# Mutating a nanobody against a gammaproteobacterial virulence factor

## The starting design

The starting design was a nanobody (VHH) set against helices and adjoining loops of a virulence factor from Gammaproteobacteria.

Target sequence, possibly one domain of the protein: MHYAIVINLDYENYPYQQCSELWGEIKQRMMNVGFRNDGRLFKTTLGADQACEVAREVIESIEADYPIYQDSLLNDYIKEFYGYDHGSSTNLLLPPVAGIMINE

Starting nanobody: EVQLVESGGGLVQPGGSLTLSCAASGFTLSDYNMAWYRQAPGKKRELVAYIETSGSTLYMKSVKGRFTISRDNAKNSVYLQMNSLRAEDTAVYYCAAGENIVDLEYWGQGTLVTVSS

This is the structural model for those sequences.
């Protein structure tokens, strides 16, 4: 897994139940297109440009299916949404597992 | 024998339209998610459009609003309707089937689309 997308919702400014329901929808759709979920990370073998574009399209698909999110209101719930190279580098956003190399 | 066969490619003017077809034989297409990929000369193969068994679709930004992916399970086929074609759409287009966009088991041999005035 060479690339990862981070999605963090704004639990500070939005009700927990609404964030939890949105998270479930994000997780399901991200996994359905082939990302592997690990906490707030969605890992992939896609290159950076494709991974980011697919992630954006997933978010847009939720907006399209749920009128309450139209006109980019879903972005108001999102605190962090970014991608980074997760290849052979040491990723300090995840704790290392003792005795196991981080593969991806 | 398991095959995906693309057809419908050709030469078209900018602003024109084409419909690509992908027929499956040797397996039931409705059991698989489907994608169209394209590869321009000297470029990496890139995802164009994706359709899940549920009918849910996903399009790359470069084609969204211009291309439509669909499937016809009765004909064991998937289609790509391409409208408002541009020179940058010139590529060999490949149909693929699998579990998701990173796990595509079956690929066709491709059909050439040339967009030129």
């Amino acid at each position: 897994m060479h690339y990862a997308i981070v999605i963090n919702l704004d639990y500070e400014n939005y009700p927990y139940q609404q964030c939890s329901e949105l998270w479930g929808e994000i997780k399901q759709r991200m996994m359905n297109v082939g990302f592997r979920n690990d906490g707030r990370l969605f890992k992939t073998t896609l290159g950076a440009d494709q991974a980011c574009e697919v992630a954006r399209e997933v978010i847009e698909s939720i907006e399209a299916d749920y009128p309450i999110y139209q006109d980019s209101l879903l972005n108001d719930y999102i605190k962090e949404f970014y991608g980074y190279d997760h290849g052979s580098s040491t990723n300090l956003l995840l704790p290392p597992v003792a005795g196991i190399m981080i593969n991806e | 024998e398991v095959q995906l066969v693309e057809s419908g490619g050709g030469l078209v003017q900018p602003g024109g339209s084409l419909t690509l077809s992908c027929a499956a034989s040797g397996f039931t297409l409705s059991d698989y998610n489907m994608a169209w990929y394209r590869q321009a000369p000297g470029k990496k193969r890139e995802l164009v459009a994706y359709i899940e068994t549920s009918g849910s679709t996903l399009y790359m930004k470069s084609v969204k609003g211009r291309f439509t992916i669909s499937r016809d399970n009765a004909k064991n086929s998937v289609y790509l309707q391409m409208n408002s074609l541009r020179a940058e759409d010139t590529a060999v287009y490949y149909c693929a089937a699998g579990e998701n966009i990173v796990d595509l088991e079956y690929w066709g041999q491709g059909t050439l689309v040339t967009v030129s005035s």

All structures and outcomes here were computed predictions, and none was measured in a laboratory. Residues are numbered sequentially along each chain, without an antibody numbering scheme.

In the binder's CDR3 loop, Asn100 lay against target Val33 and Gly34, Ile101 against target Leu46 and Val54, and Val102 against target Leu46. In CDR2, Tyr50 touched target Val33, and Leu58 touched target Glu57. In the framework, Met60 rested on target Glu53 and Val54, Lys61 made a backbone hydrogen bond to target Glu53, and Lys64 formed salt bridges with target Glu57 and Glu60.

Each nanobody mutant was made from, and compared with, the best design so far, called the template.

## L58W

Binder Leu58, which touched target Glu57, became tryptophan. Computed binding went down sharply, and no reliable pose emerged. The large indole ring may not have fitted against the target helix.

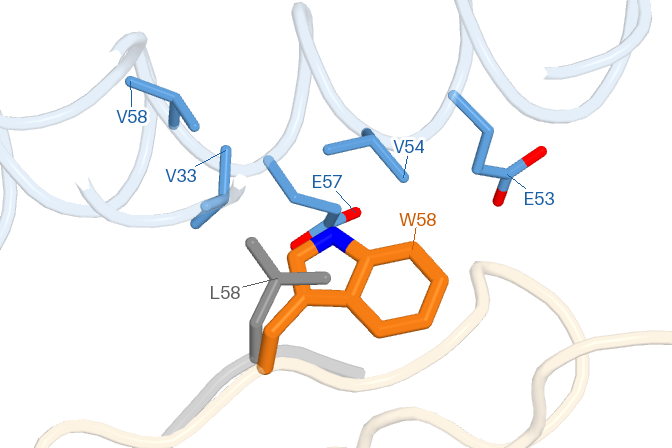
L58W laid onto the template's pose, with the old side chain gray, the new one orange, and target Val33, Glu53, Val54, Glu57 and Val58 blue. Throughout, dashed lines are the polar contacts of just the one model drawn; a bond that most other predictions lack is treated as absent in the text.

## I101L

Binder Ile101, which lay against target Leu46 and Val54, became leucine. Computed binding went up, and this mutant became the template.

Leu101 kept target Val54, gave up Leu46 and formed a hydrogen bond between its backbone and that of target Val33. Binder Lys64 stopped packing against target Glu57 but kept its salt bridges. Leucine branches farther from the backbone than isoleucine, which may have let the loop settle more comfortably.

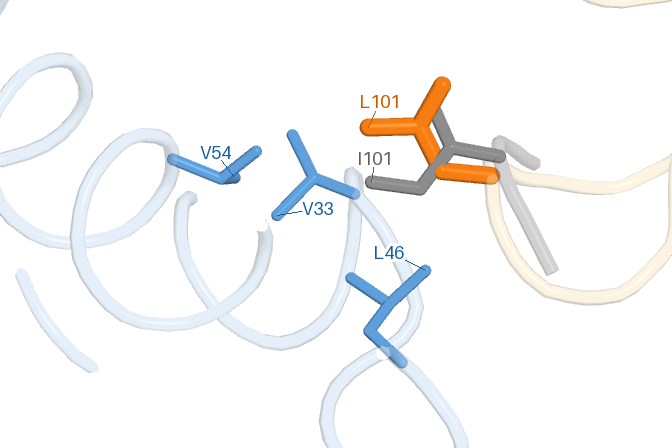
I101L with target Val33, Leu46 and Val54.

## L58I/N100R

Binder Leu58, now against target Glu57 and Val58, became isoleucine, while Asn100, against target Gly34, became arginine. Computed binding dropped steeply, and the nanobody could not be placed with confidence. Altered branching at 58 or a long, charged side chain at 100 could have spoiled the fit.

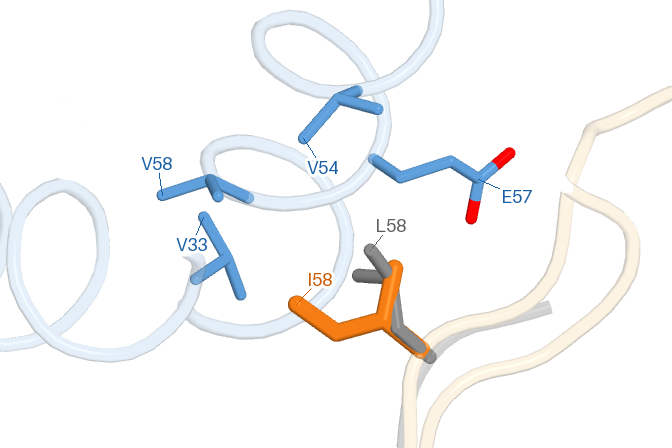
L58I with target Val33, Val54, Glu57 and Val58.

## L58E/N100S

The same binder residues, Leu58 by target Glu57 and Val58 and Asn100 by target Gly34, became glutamate and serine. Computed binding again went far down, with no dependable pose. Repulsion between the new carboxylate and target Glu57 was plausible, but losing the asparagine could have mattered too.

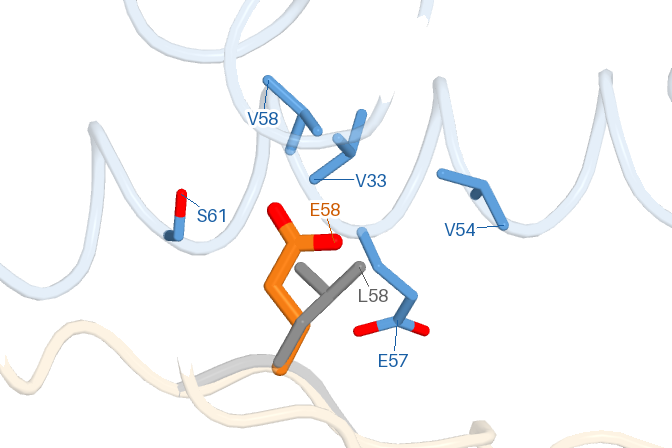
L58E laid onto the template's pose, with target Val33, Val54, Glu57, Val58 and Ser61.

## S30G/L101I

Binder Ser30, in CDR1 and without a steady target contact, became glycine. Leu101, bonded to target Val33 and touching Val54, reverted to isoleucine. Computed binding went down.

Ile101 regained target Leu46 but lost the backbone hydrogen bond. Binder Lys64 again leaned on target Glu57, and binder Leu58 lost target Val58. Since this reversed the earlier gain, the reversion was the likelier cause, though the glycine may have contributed.

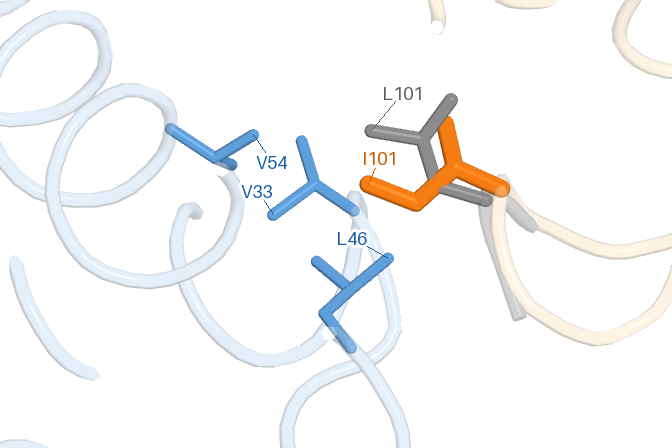
L101I with target Val33, Leu46 and Val54.

## E52S

Binder Glu52, a CDR2 residue resting on target Asn32, became serine. Computed binding stayed about level, and the template was kept. Ser52 only grazed target Asn32, while binder Tyr50 gained a hydrogen bond to that residue, so one contact may have compensated for the other.

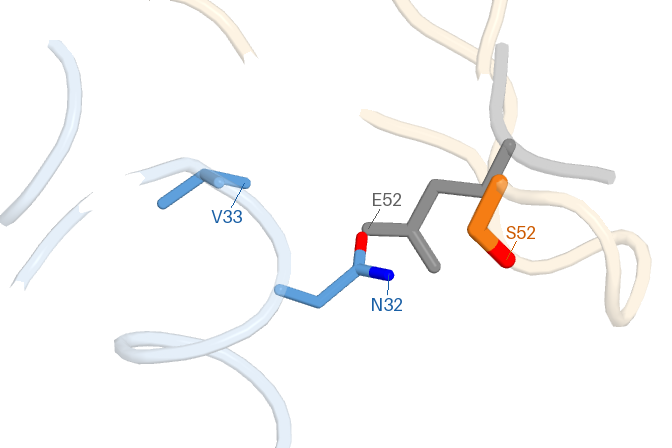
E52S with target Asn32 and Val33.

## M34V/Y59T

Binder Met34, which had no steady target contact, became valine, and Tyr59, which brushed target Glu57, became threonine. Computed binding went up, and both mutations were carried forward.

Neither new residue touched the target more than its predecessor, and binder Lys61 lost its hydrogen bond to target Glu53. The contacts did not explain the gain, and neither mutation could be credited alone.

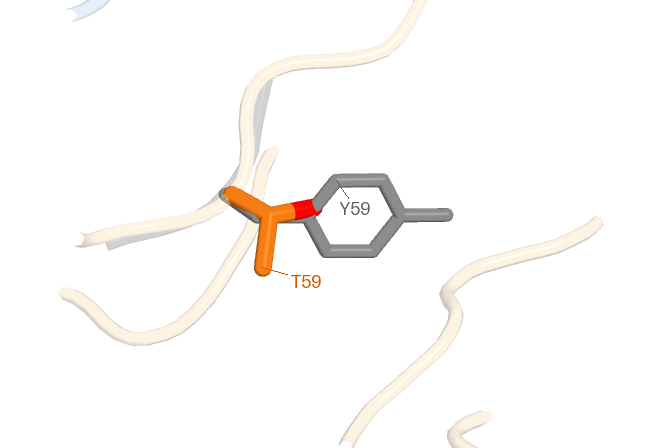
Y59T, with no target residue near enough to draw.

## E52S/S56Y

Binder Glu52, against target Asn32, again became serine, and Ser56, which had no steady contact, became tyrosine. Computed binding rose, making this double mutant the template.

Tyr56 lay across target Arg29, Asn32 and Val33, with hydrogen bonds to the Arg29 backbone and to Asn32. Binder Asn33 and Tyr50 also gained hydrogen bonds to target Asn32, and binder Lys61 recovered its bond to target Glu53. Tyrosine offers both a broad ring and a polar hydroxyl, which suited this partly polar patch. Because E52S alone had been neutral on the previous template, Tyr56 probably supplied much of the gain, perhaps helped by the room that serine left.

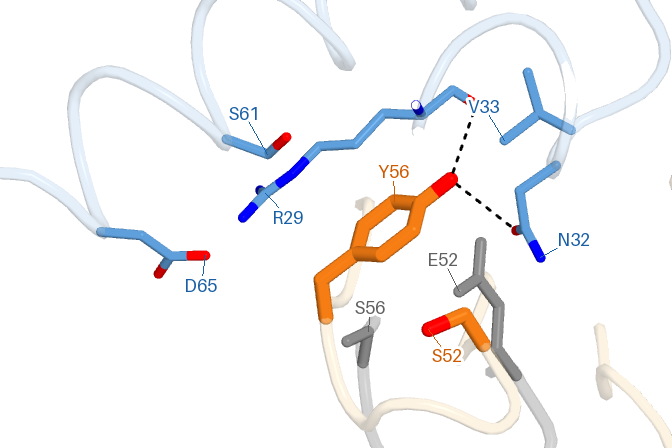
S56Y and E52S with target Arg29, Asn32, Val33, Ser61 and Asp65.

## Y56S/L101I

Binder Tyr56, spanning target Arg29, Asn32 and Val33, reverted to serine, and Leu101, against target Val33 and Val54, to isoleucine. Computed binding fell a long way.

Ser56 made no steady contact. Ile101 touched target Leu46 and Val54 and this time kept the backbone bond to target Val33, so that bond did not require leucine. Binder Met60 also picked up target Val54. Losing the tyrosine's contacts probably added to the cost of isoleucine seen earlier.

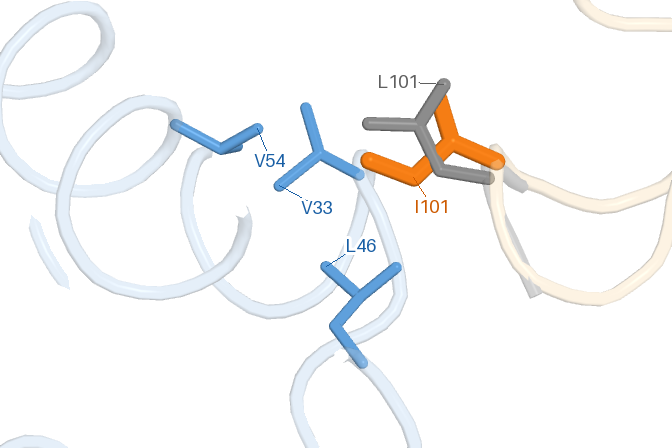
L101I with target Val33, Leu46 and Val54.

## E99S/N100M

Binder Glu99, which scarcely reached target Asn32, became serine, and Asn100, against target Val33 and Gly34, became methionine. Computed binding went down steeply, leaving no trustworthy pose. Methionine may have suited the site poorly, or removing the glutamate may have disturbed CDR3.

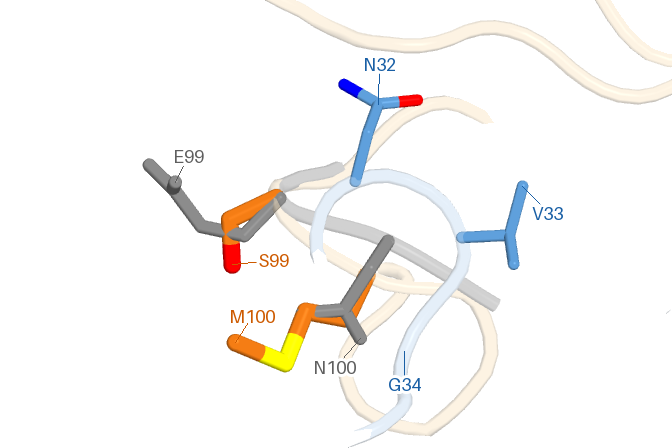
N100M and E99S laid onto the template's pose, with target Asn32, Val33 and Gly34.

## N33D/L58F

Binder Asn33, hydrogen-bonded to target Asn32, became aspartate, and Leu58, against target Glu57 and Val58, became phenylalanine. Computed binding hardly moved, and neither mutation was kept.

The nanobody shifted. Asp33 grazed target Met31, Phe58 touched target Val33, Val54 and Glu57, and binder Leu47 met target Leu46 and made a backbone hydrogen bond to target Gln50. Binder Tyr50 traded its hydrogen bonds with target Asn32 for packing, and binder Tyr56 lost its bond to target Arg29. The new contacts apparently balanced the lost ones.

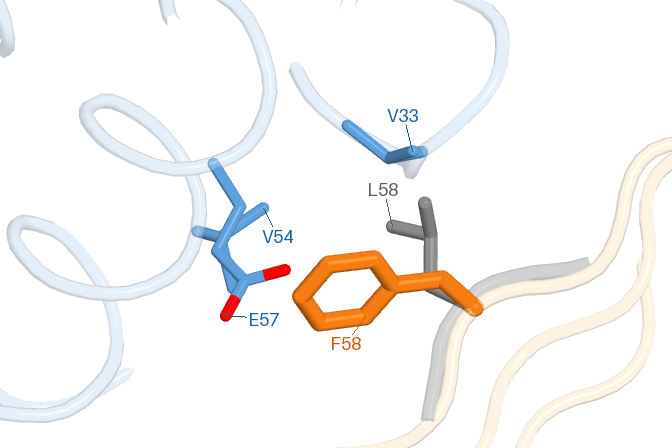
L58F with the template laid onto the mutant's pose, beside target Val33, Val54 and Glu57.

## Y50P

Binder Tyr50, which touched target Val33 and hydrogen-bonded to both the backbone and side chain of target Asn32, became proline. Computed binding went far down, and the pose was uncertain. Proline removed the ring and hydroxyl and, lacking a backbone NH, may also have distorted the strand.

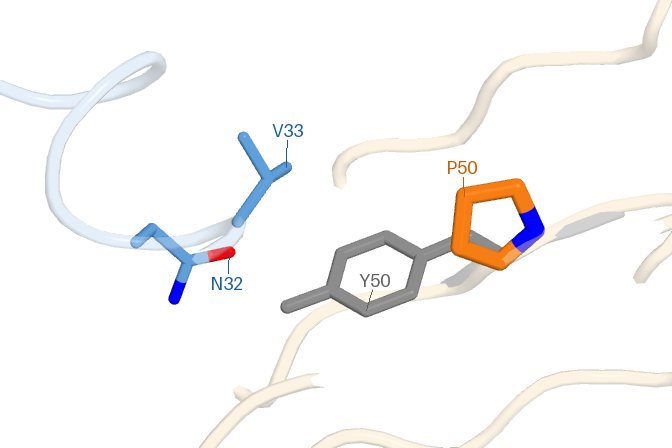
Y50P laid onto the template's pose, with target Asn32 and Val33.

## Y50T

Threonine next replaced binder Tyr50 beside target Asn32 and Val33. Computed binding went down.

Thr50 barely reached target Val33, and the pose shifted. Binder Leu47 gained target Leu46 and Gln50, and binder Leu58 gained target Val33, but binder Asn33 lost its bond to target Asn32 and binder Tyr56 left target Arg29. A hydroxyl on so short a side chain probably could not bridge the gap that tyrosine had spanned.

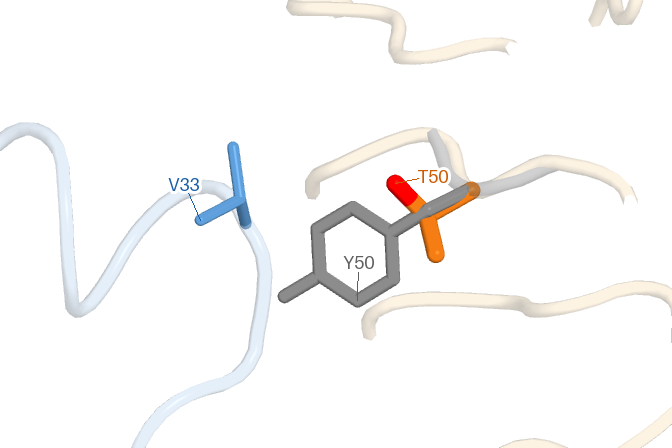
Y50T with the template laid onto the mutant's pose, beside target Val33.

## Y50Q/T57N

Binder Tyr50, the partner of target Asn32 and Val33, became glutamine, and Thr57, which brushed target Ser61, became asparagine. A large fall in computed binding followed, without a reliable pose. Glutamine can form hydrogen bonds but lacks the rigid ring, a likely problem given the other mutants at 50, although T57N was not tested alone.

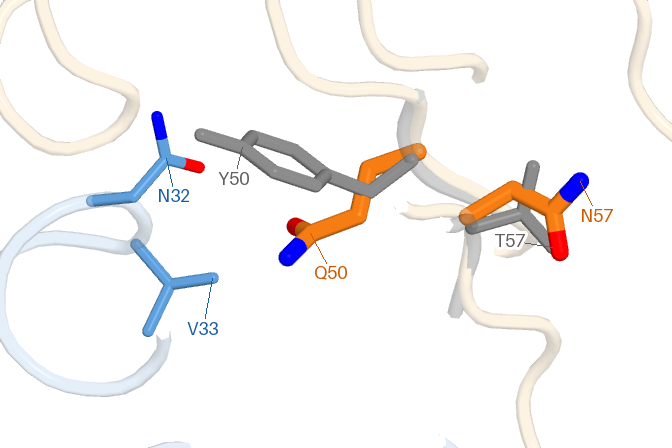
Y50Q and T57N laid onto the template's pose, with target Asn32 and Val33.

## T57S/N100L

Binder Thr57, lightly touching target Ser61, became serine, and Asn100, against target Val33 and Gly34, became leucine. Computed binding went down sharply, and no convincing placement was found. Leucine resembles asparagine in shape, so the polar amide may have mattered, but the mutation at 57 could not be excluded.

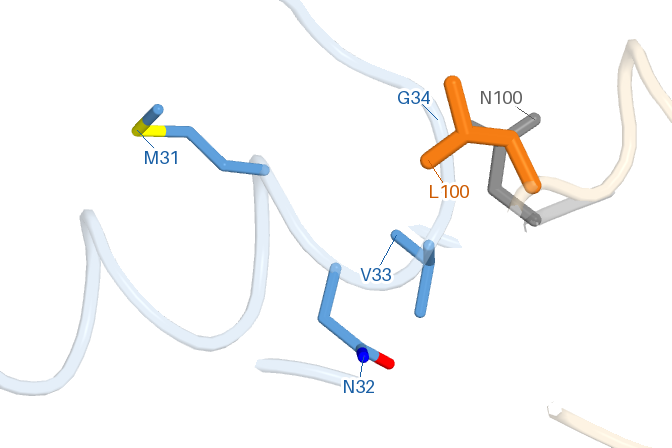
N100L laid onto the template's pose, with target Met31, Asn32, Val33 and Gly34.

## T59K

Binder Thr59, in marginal contact with target Glu57, became lysine. Computed binding was essentially unchanged, and the template stayed. Binder Met60 gained target Val54, but Lys59 still only skimmed target Glu57, apparently too poorly placed for a salt bridge.

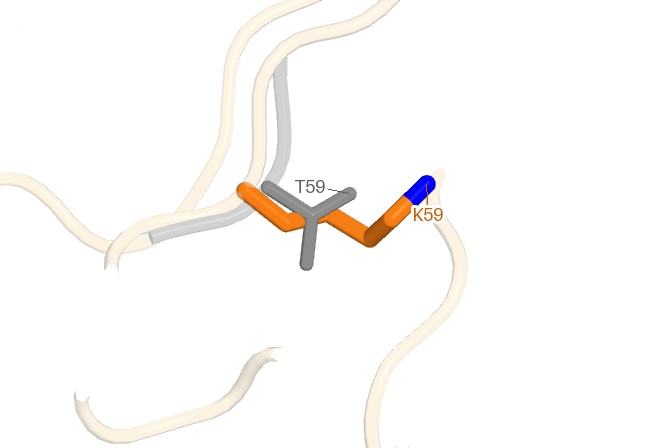
T59K, with no target residue near enough to draw.

## T57Y

Binder Thr57, at the edge of target Ser61, became tyrosine. Computed binding held steady, and the mutation was not kept. The ring made the same faint contact, suggesting that it pointed mostly away from the target.

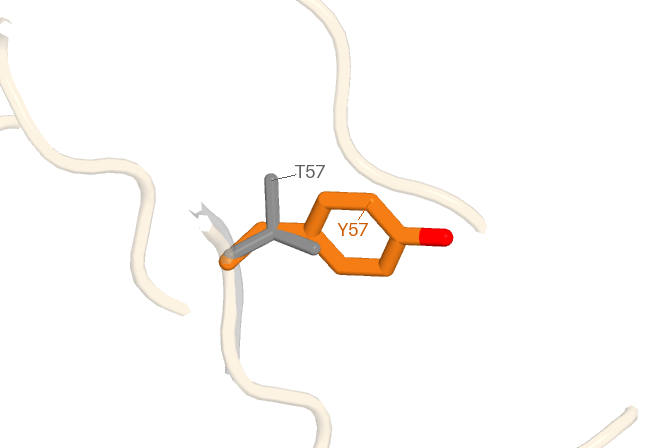
T57Y, with no target residue near enough to draw.

## T59R

Arginine replaced binder Thr59, which grazed target Glu57. Computed binding remained about the same, as did the template. Like lysine, arginine hardly engaged the glutamate, so a nearby opposite charge seemed insufficient without suitable geometry.

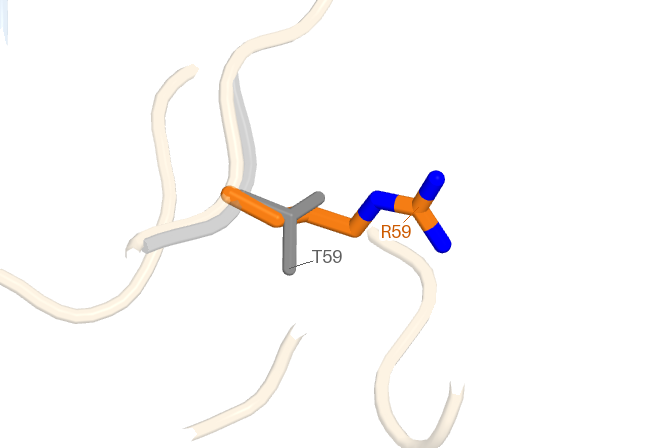
T59R, with no target residue near enough to draw.

## Y50S

Binder Tyr50, bonded to target Asn32 and resting on Val33, became serine. Computed binding went down by a wide margin.

Ser50 scarcely touched target Val33, and the nanobody moved. Binder Leu47 gained target Leu46 and Gln50, and binder Leu58 gained target Val54, while binder Asn33 lost its bond to target Asn32 and binder Tyr56 lost target Arg29. As with threonine, this suggested that Tyr50 had also held its neighbors in position against the target.

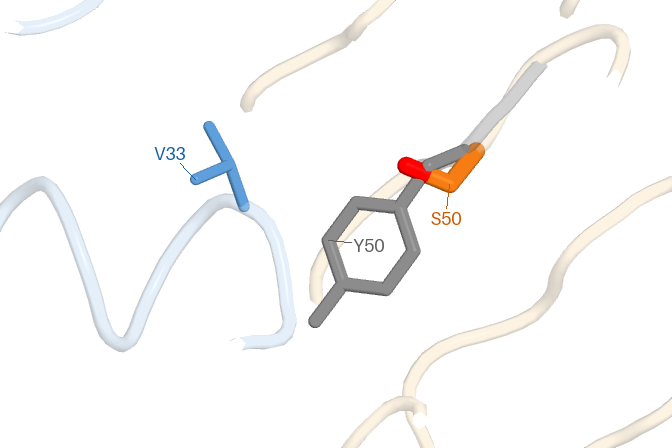
Y50S with the template laid onto the mutant's pose, beside target Val33.

## M34V/E52S/S56Y/Y59T/I101L

The best design overall was the template established by E52S/S56Y. Its computed binding was far above that of the start, and its interface was predicted with moderate confidence.

Final nanobody: EVQLVESGGGLVQPGGSLTLSCAASGFTLSDYNVAWYRQAPGKKRELVAYISTSGYTLTMKSVKGRFTISRDNAKNSVYLQMNSLRAEDTAVYYCAAGENLVDLEYWGQGTLVTVSS

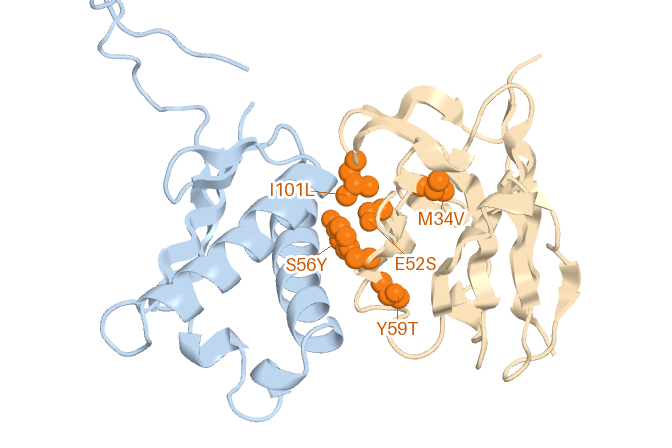
The whole final complex, with the target pale blue, the binder pale orange and the side chains that differ from the start as orange spheres.

## What this target wanted from a binder

The predictions favored tyrosines at binder positions 50 and 56, with rings against target Val33 and hydrogen bonds to target Asn32 and, from Tyr56, the target Arg29 backbone. Binder Asn33 joined this network. In CDR3, they favored leucine over isoleucine at 101, beside target Val33 and Val54. They also favored keeping binder Asn100 and Leu58, although Asn100 was only ever changed alongside another residue, and phenylalanine at 58 was tolerated together with N33D in a shifted pose.

Binder Val102 covered target Leu46, while binder Met60, Lys61 and Lys64 met the acidic stretch of target Glu53, Glu57 and Glu60 through packing, a backbone hydrogen bond and salt bridges. None of these positions was varied. Binder Val34 and Thr59 were favored as a pair, for reasons the contacts did not reveal.

Extra bulk at binder position 57 or positive charge at 59 brought no predicted gain. The predictions argued most clearly against tryptophan at 58 and against short side chains or proline in place of Tyr50.